Swaps in a minibinder against a TNase-like protein

The target is a TNase-like domain-containing protein from Candidatus Roizmanbacteria, possibly just one domain of it.

Target sequence: MGYLVFRLYGVNAPEVKESYFEEAKAFTQNLVLGKEISFEQETNYKVDKFGRELGYVFIDGVNLNIELVKNGLAKVVLYEKRAKIKYQDELLSAEKEAKQKRLGVWK

Starting binder sequence: MSLEDVKSLKDLKEAMQEYVDKGDNFVEFPQEGNKLKISYSSDNPKKAKEIEELIGDALYKIMLQ

Predicted complex (target, then binder):
């Protein structure tokens, strides 16, 4: 229990010294604290070189990885040599929308 | 363990144990399979907000840093 080292796959969110760090942190907090979350591990690239399980977090059917991107609070990260990630189309669509609306990191 | 060093749910539980008083404070991380619920409370509203912020900071670090 609690030995999981996991990370949201396919997204890069602001670091502590980057613009929108506090906004991304608050957004994540508001969605996950006090809620039941579920983790779905990516089937095509399960663990990174640091031993972290890579995947997606859901809260009541809502995909946190996608919601961060949709609000301009994370960017999509894809690696040319890796297989397509499970929610790639949704992530890219969300990023396009965030760019068009000039949200967060796209302002 | 400092919250700055938290890299996992295990680390978070250990760090919060040191912070949680034996009295009226409560932090629990029940996990079942791929599901996790983070529960916390305190009779002191100021303490409850401190616990909430510490957990929020750590979760962002675990999941997104």
């Amino acid at each position: 229990m609690g030995y999981l080292v996991f990370r949201l796959y396919g997204v890069n969110a602001p670091e502590v010294k980057e613009s929108y760090f506090e906004e991304a942190k608050a957004f994540t907090q508001n969605l996950v604290l006090g809620k039941e979350i579920s983790f779905e591990q990516e089937t095509n690239y399960k663990v990174d070189k640091f031993g972290r399980e890579l995947g997606y977090v859901f809260i009541d059917g809502v995909n946190l990885n996608i919601e961060l991107v949709k609000n301009g609070l994370a960017k999509v990260v894809l690696y040319e040599k890796r297989a397509k990630i499970k929610y790639q189309d949704e992530l890219l669509s969300a990023e396009k929308e965030a760019k068009q609306k000039r949200l967060g990191v796209w302002k | 363990m400092s919250l700055e060093d938290v890299k996992s749910l295990k680390d978070l539980k250990e760090a919060m144990q040191e912070y949680v008083d034996k009295g009226d404070n409560f932090v629990e991380f029940p996990q079942e399979g791929n599901k996790l619920k983070i529960s916390y409370s305190s009779d002191n509203p100021k303490k409850a907000k401190e616990i909430e912020e510490l957990i929020g900071d750590a979760l962002y670090k675990i999941m997104l840093q």

Nothing was measured in the lab; all structures and effects on binding are model predictions.

Trial 1. P30K and M63L together were expected to enhance affinity over the starting design, and became the reference. Binder position 30 made no lasting contact either way. In the binder's second helix, L63 kept methionine's hydrophobic contacts with target F6 and L8 and its backbone hydrogen bond to L8, but lost touch with target L64. Along that helix, binder G56 and D57 gained hydrogen bonds to target Q29, and binder Y60 reached target T28. The helix may have seated better, though neither swap was tested alone.

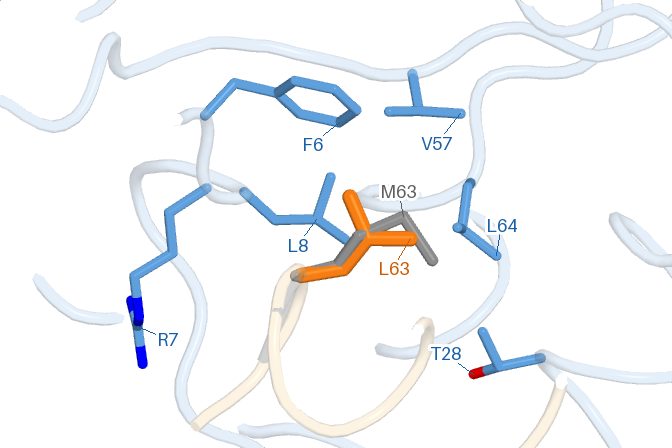
M63L beside target F6, R7, L8 and L64, with the old side chain gray, the new one orange and target residues blue. Dashes in these pictures mark polar contacts in a single prediction; the text goes by what most predictions agree on, which may be fewer bonds.

Trial 2. The swaps S2K, S8T and L64F were expected to reduce affinity sharply. Binder position 2 stayed off the target, and loop position 8 still rested against target V5. Near the end of the second helix, F64 kept leucine's contacts with target L8, A13 and L68, but lost T28 and the hydrogen bond from its backbone to R7. The binder's bonds to target Q29 also disappeared. A bulky ring may have displaced the helix.

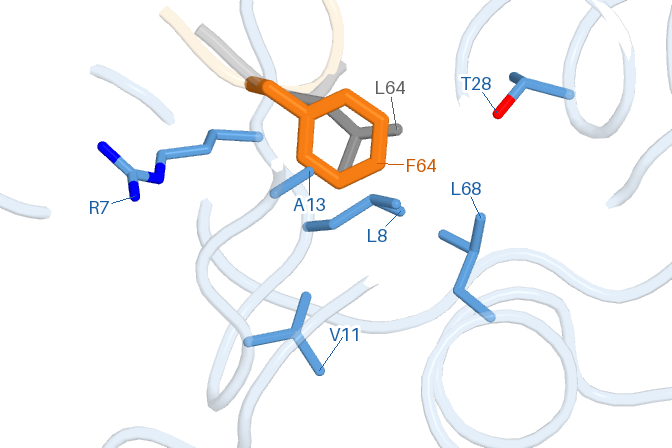
L64F among target R7, L8, A13, T28 and L68.

Trial 3. With S8G, L9I and G56N, a large reduction in affinity was expected. Binder positions 8 and 9 let go of the target, losing the V5 contact and a backbone hydrogen bond to L4. In the second helix, N56 lay against target Q29, where glycine had made a backbone hydrogen bond. The binder shifted, and its K35 lost a salt bridge to target E36. Several anchors changed at once, so no single swap could be blamed.

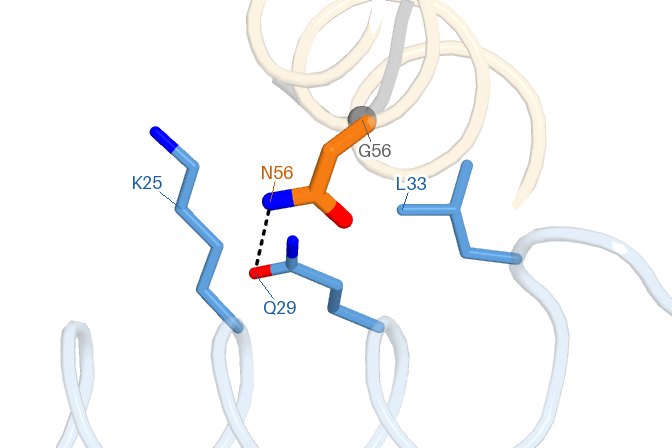
G56N near target K25, Q29 and L33.

Trial 4. K37S was expected to leave affinity about the same, and was not kept. On the binder's second strand, lysine had leaned on target E36, whereas serine only grazed target K35 and E36. Elsewhere, binder L9 reached target F39, and binder K10 formed a backbone hydrogen bond with target L4. The long, positive side chain appeared dispensable despite its acidic neighbour.

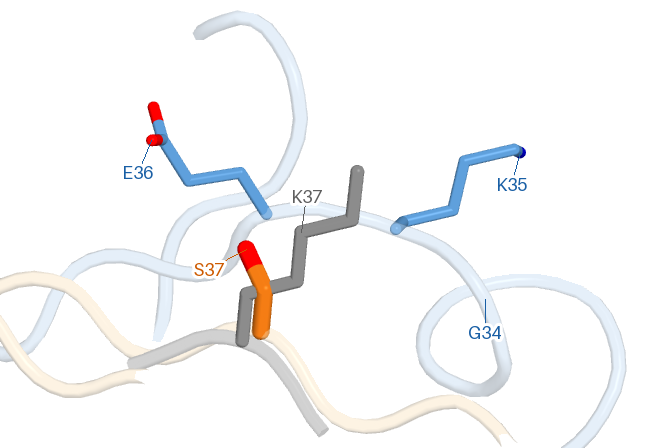
K37S next to target G34, K35 and E36.

Trial 5. S8T alone was expected to enhance affinity, and joined the reference. Threonine sat against target V5 as serine had, while binder L9 gained a contact with target F39 and binder K10 a backbone hydrogen bond with target L4. Those gains had also appeared in trial 4 without benefit, so they were an incomplete explanation. Threonine's extra methyl group may suit the valine or steady the loop. The loss in trial 2 therefore probably came from the other swaps.

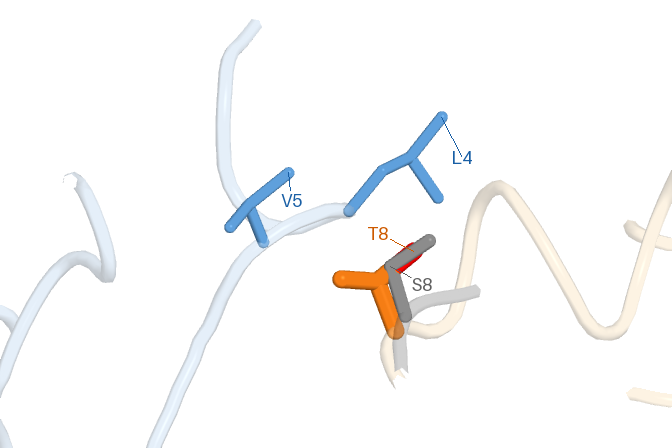
S8T alongside target L4 and V5.

Trial 6. A58G was expected to reduce affinity. Neither residue made a lasting target contact from this spot in the second helix, yet binder L9 and K10 lost their backbone hydrogen bonds with target L4. Alanine favors helices and glycine loosens them, so the likely cost was a less stable scaffold for the residues that did touch the target.

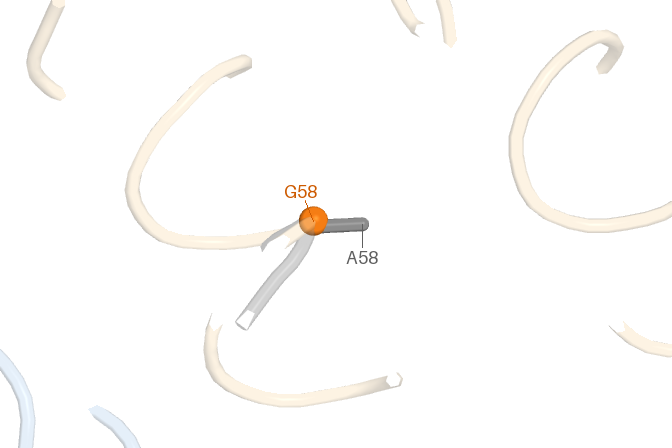
A58G, with no target residue close enough to be drawn.

Trial 7. For K10E, no real change in affinity was expected, and the reference stayed as it was. In the binder's first helix, lysine's backbone hydrogen bond with target L4 gave way to a simple contact between glutamate and L4. Reversing the charge mattered little, which fits a position facing an uncharged target residue.

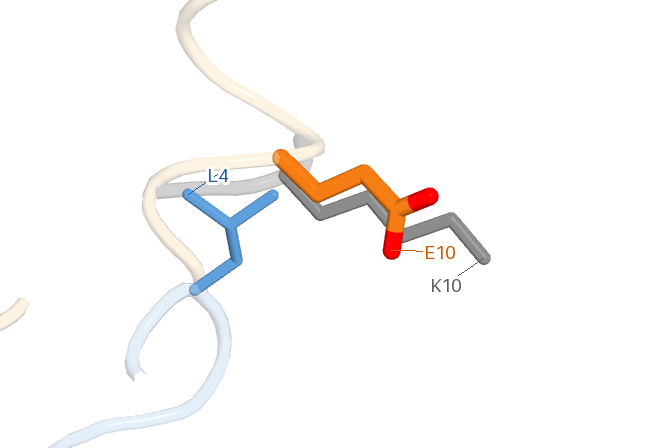
K10E beside target L4.

Trial 8. Y60L with L64M was expected to reduce affinity greatly. Binder Y60 had spread over target A13, F21, A24, K25 and T28 and hydrogen-bonded to the backbone of P14. Leucine, lacking both ring and hydroxyl, reached only K25, T28 and Q29. Binder M64 left the site around target R7, L8, A13 and L68 for F21 and A24, and the binder changed position. The tyrosine had probably anchored the helix, though its removal was not tested separately.

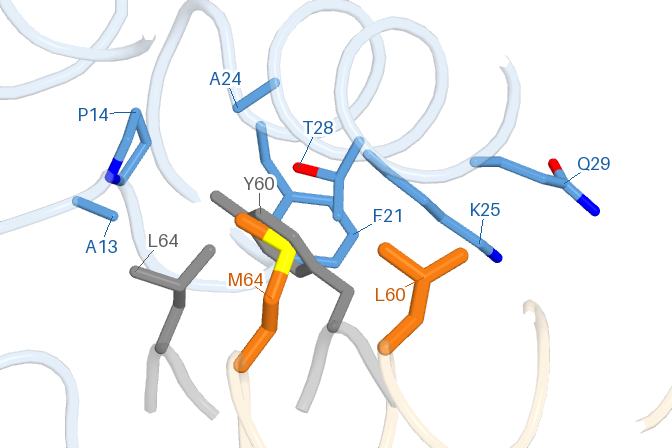
Y60L and L64M near target A13, P14, F21, A24, K25, T28 and Q29.

Trial 9. The combination of S2K, K22E and A58G was expected to reduce affinity. None of these binder positions held a target contact before or after. Even so, binder G56 and D57 lost their hydrogen bonds to target Q29, and binder K10 its bond to target L4. A58G had been unfavorable by itself and could account for the result, leaving the effect of the two charge changes unknown.

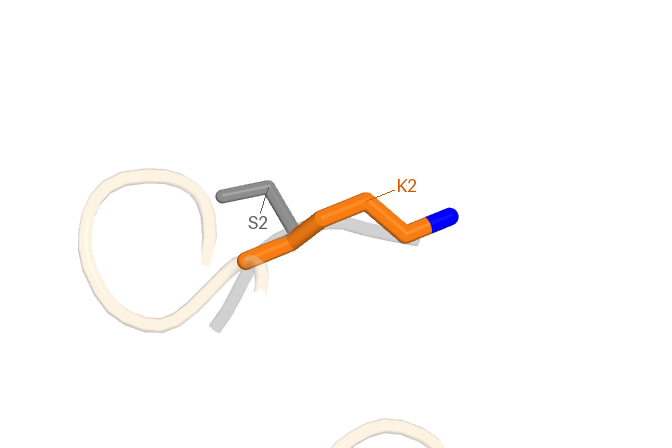
S2K, with no target residue near enough to appear.

Trial 10. A steep reduction in affinity was expected from E52Y and G56H, both in the second helix. Binder Y52 lay against target Q29 and L33, where glutamate had only brushed L33. Binder H56 touched target K25 and Q29 and hydrogen-bonded to their backbones and to T28. Meanwhile, binder D57 lost its bond to target Q29, and binder L64 lost target T28. The new contacts did not pay off. As in trial 3, a side chain at 56 may have crowded helices that glycine let approach closely.

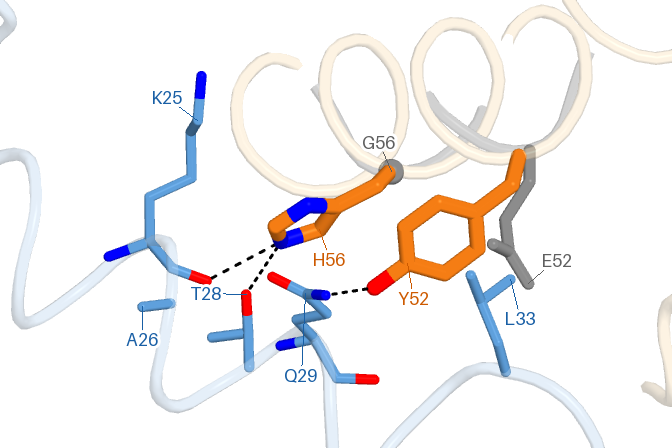
E52Y and G56H facing target K25, T28, Q29 and L33.

Trial 11. F26V, Q31M and L64F were expected to reduce affinity by a wide margin. On the binder's first strand, position 26 stayed clear of the target, while M31 settled against target Y3, L4 and F39, where glutamine had made only glancing contact. Binder F64 again lost target T28 but kept its bond to R7, and binder I55 lost target L33. Both variants with F64 fared badly, casting suspicion on the ring, although F26V could also have weakened the binder's own fold.

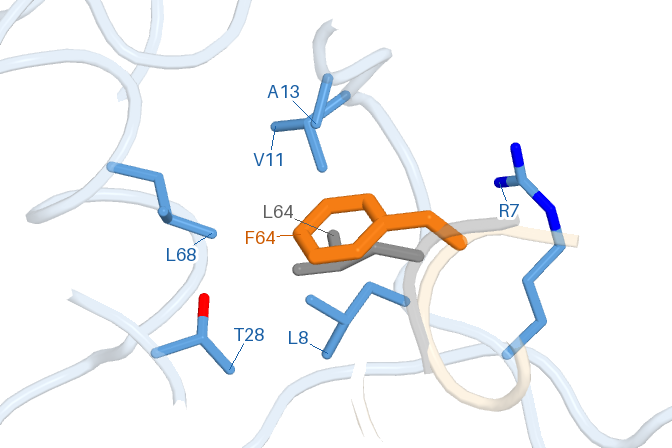
L64F surrounded by target R7, L8, V11, A13, T28 and L68.

Trial 12. L36K by itself was expected to reduce affinity severely. Leucine on the binder's second strand had paired backbones with target I37 and nestled against I37 and F39. With lysine, the binder could not be placed reliably, so no new contacts could be read. Forcing a charge into this hydrophobic patch probably disrupted the strand pairing.

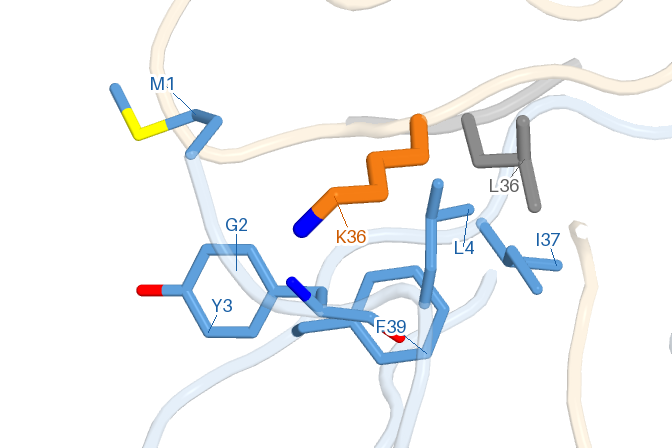
L36K, laid onto the earlier design's pose, near target L4, I37 and F39.

Trial 13. L63K and Q65P were likewise expected to reduce affinity drastically. Binder L63 had rested on target L8 and shared a backbone hydrogen bond with it, while the terminal Q65 had touched target E15 and bonded to the backbone of P14. The variant had no trustworthy binding position. Lysine would bring charge to a greasy site, and proline would constrain the backbone and remove its hydrogen-bond donor, so either could have been responsible.

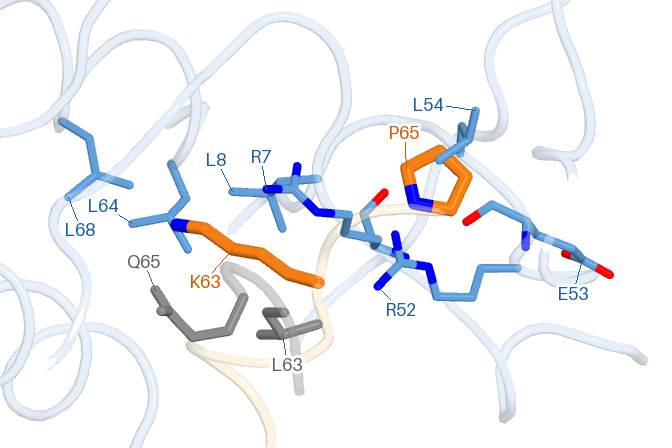
L63K and Q65P, laid onto the earlier design's pose, near target R7, L8, R52 and L64.

Trial 14. A15L, D43N and L64T were expected to enhance affinity, and all entered the reference. Binder positions 15, in the first helix, and 43, in a loop, remained off the target. Binder T64 kept the backbone bond to target R7 and the A13 contact, giving up L8, T28 and L68. The backbone of binder Q65 gained a hydrogen bond to target R52, and binder D57 drew against target K25. A smaller residue at 64 may have let the helix end settle, but the distant swaps could also have helped through the fold.

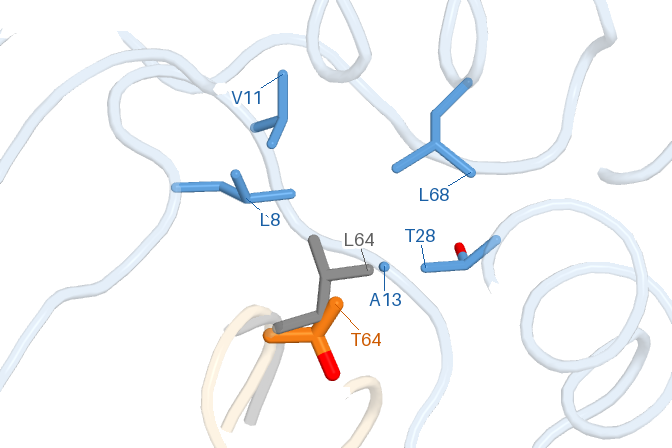
L64T near target L8, V11, A13, T28 and L68.

Trial 15. With E52P and T64S, affinity was expected to stay essentially level, and neither swap was carried forward. Binder position 52 only skimmed target L33 with either residue. Binder S64 lost threonine's bond to target R7 and just grazed A13, P14 and E15, but the backbone of binder Q65 picked up a bond to R7. That exchange may explain why a still smaller side chain was tolerated.

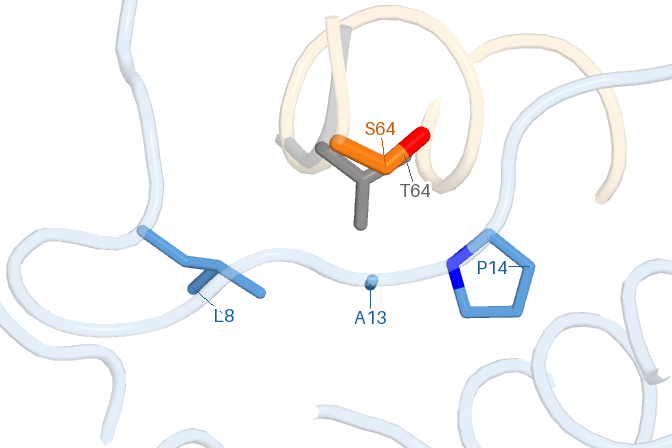
T64S beside target L8, A13 and P14.

Trial 16. L36F and I62L were expected to reduce affinity substantially. Binder F36 kept its backbone pairing and contact with target I37, but exchanged F39 for F6. Binder position 62, in the second helix, stayed marginally in touch with target F6 and R7, and binder G56 lost its bond to target Q29. The ring may have been too large for the leucine site, although I62L could have contributed.

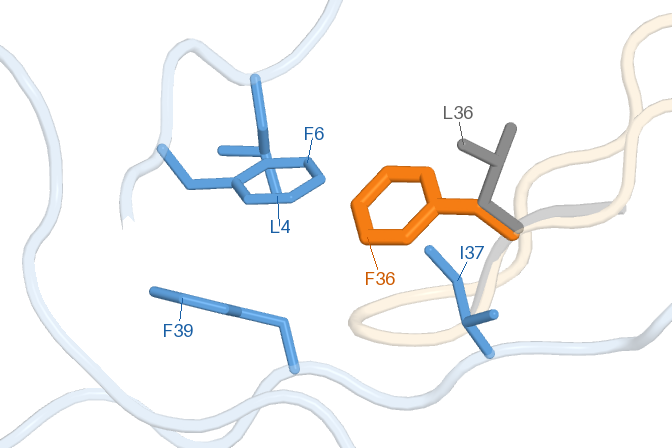
L36F among target L4, F6, I37 and F39.

The best design overall came from trial 14 and carried S8T, A15L, P30K, D43N, M63L and L64T. It was expected to enhance affinity greatly over the start, and its interface was predicted with confidence.

Final binder sequence: MSLEDVKTLKDLKELMQEYVDKGDNFVEFKQEGNKLKISYSSNNPKKAKEIEELIGDALYKILTQ

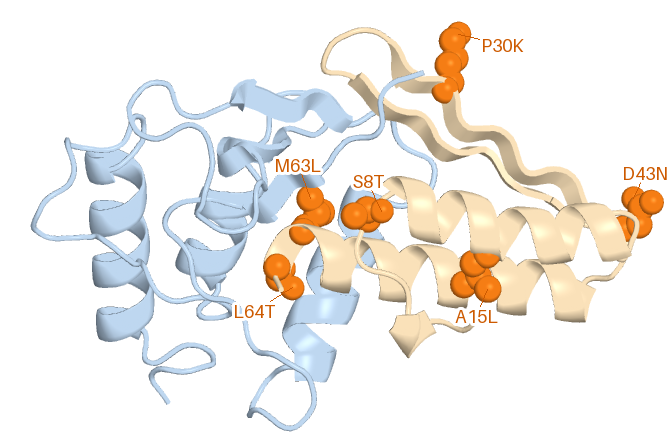
The whole final complex, with the target pale blue, the binder pale orange and side chains that differ from the start as orange spheres.

For this target, the predictions favor a binder strand paired with target I37 and F39, with leucine at binder position 36 and N34 and K35 supplying hydrogen bonds and a salt bridge. Beside it, they favor a helix with glycine at 56 close to target Q29, aspartate at 57 for target K25, tyrosine at 60 spanning target P14 and F21, and leucine at 63 on target F6 and L8. A small residue such as threonine or serine suits binder position 64, and threonine suits position 8 against target V5. Binder positions 10 and 37 appear tolerant of change.

The clearest things to avoid are lysine at binder position 36 and glycine at 58. Evidence from combined swaps also argues against bulk at 36, 56 or 64, removing the tyrosine at 60, and pairing a charge at 63 with proline at 65.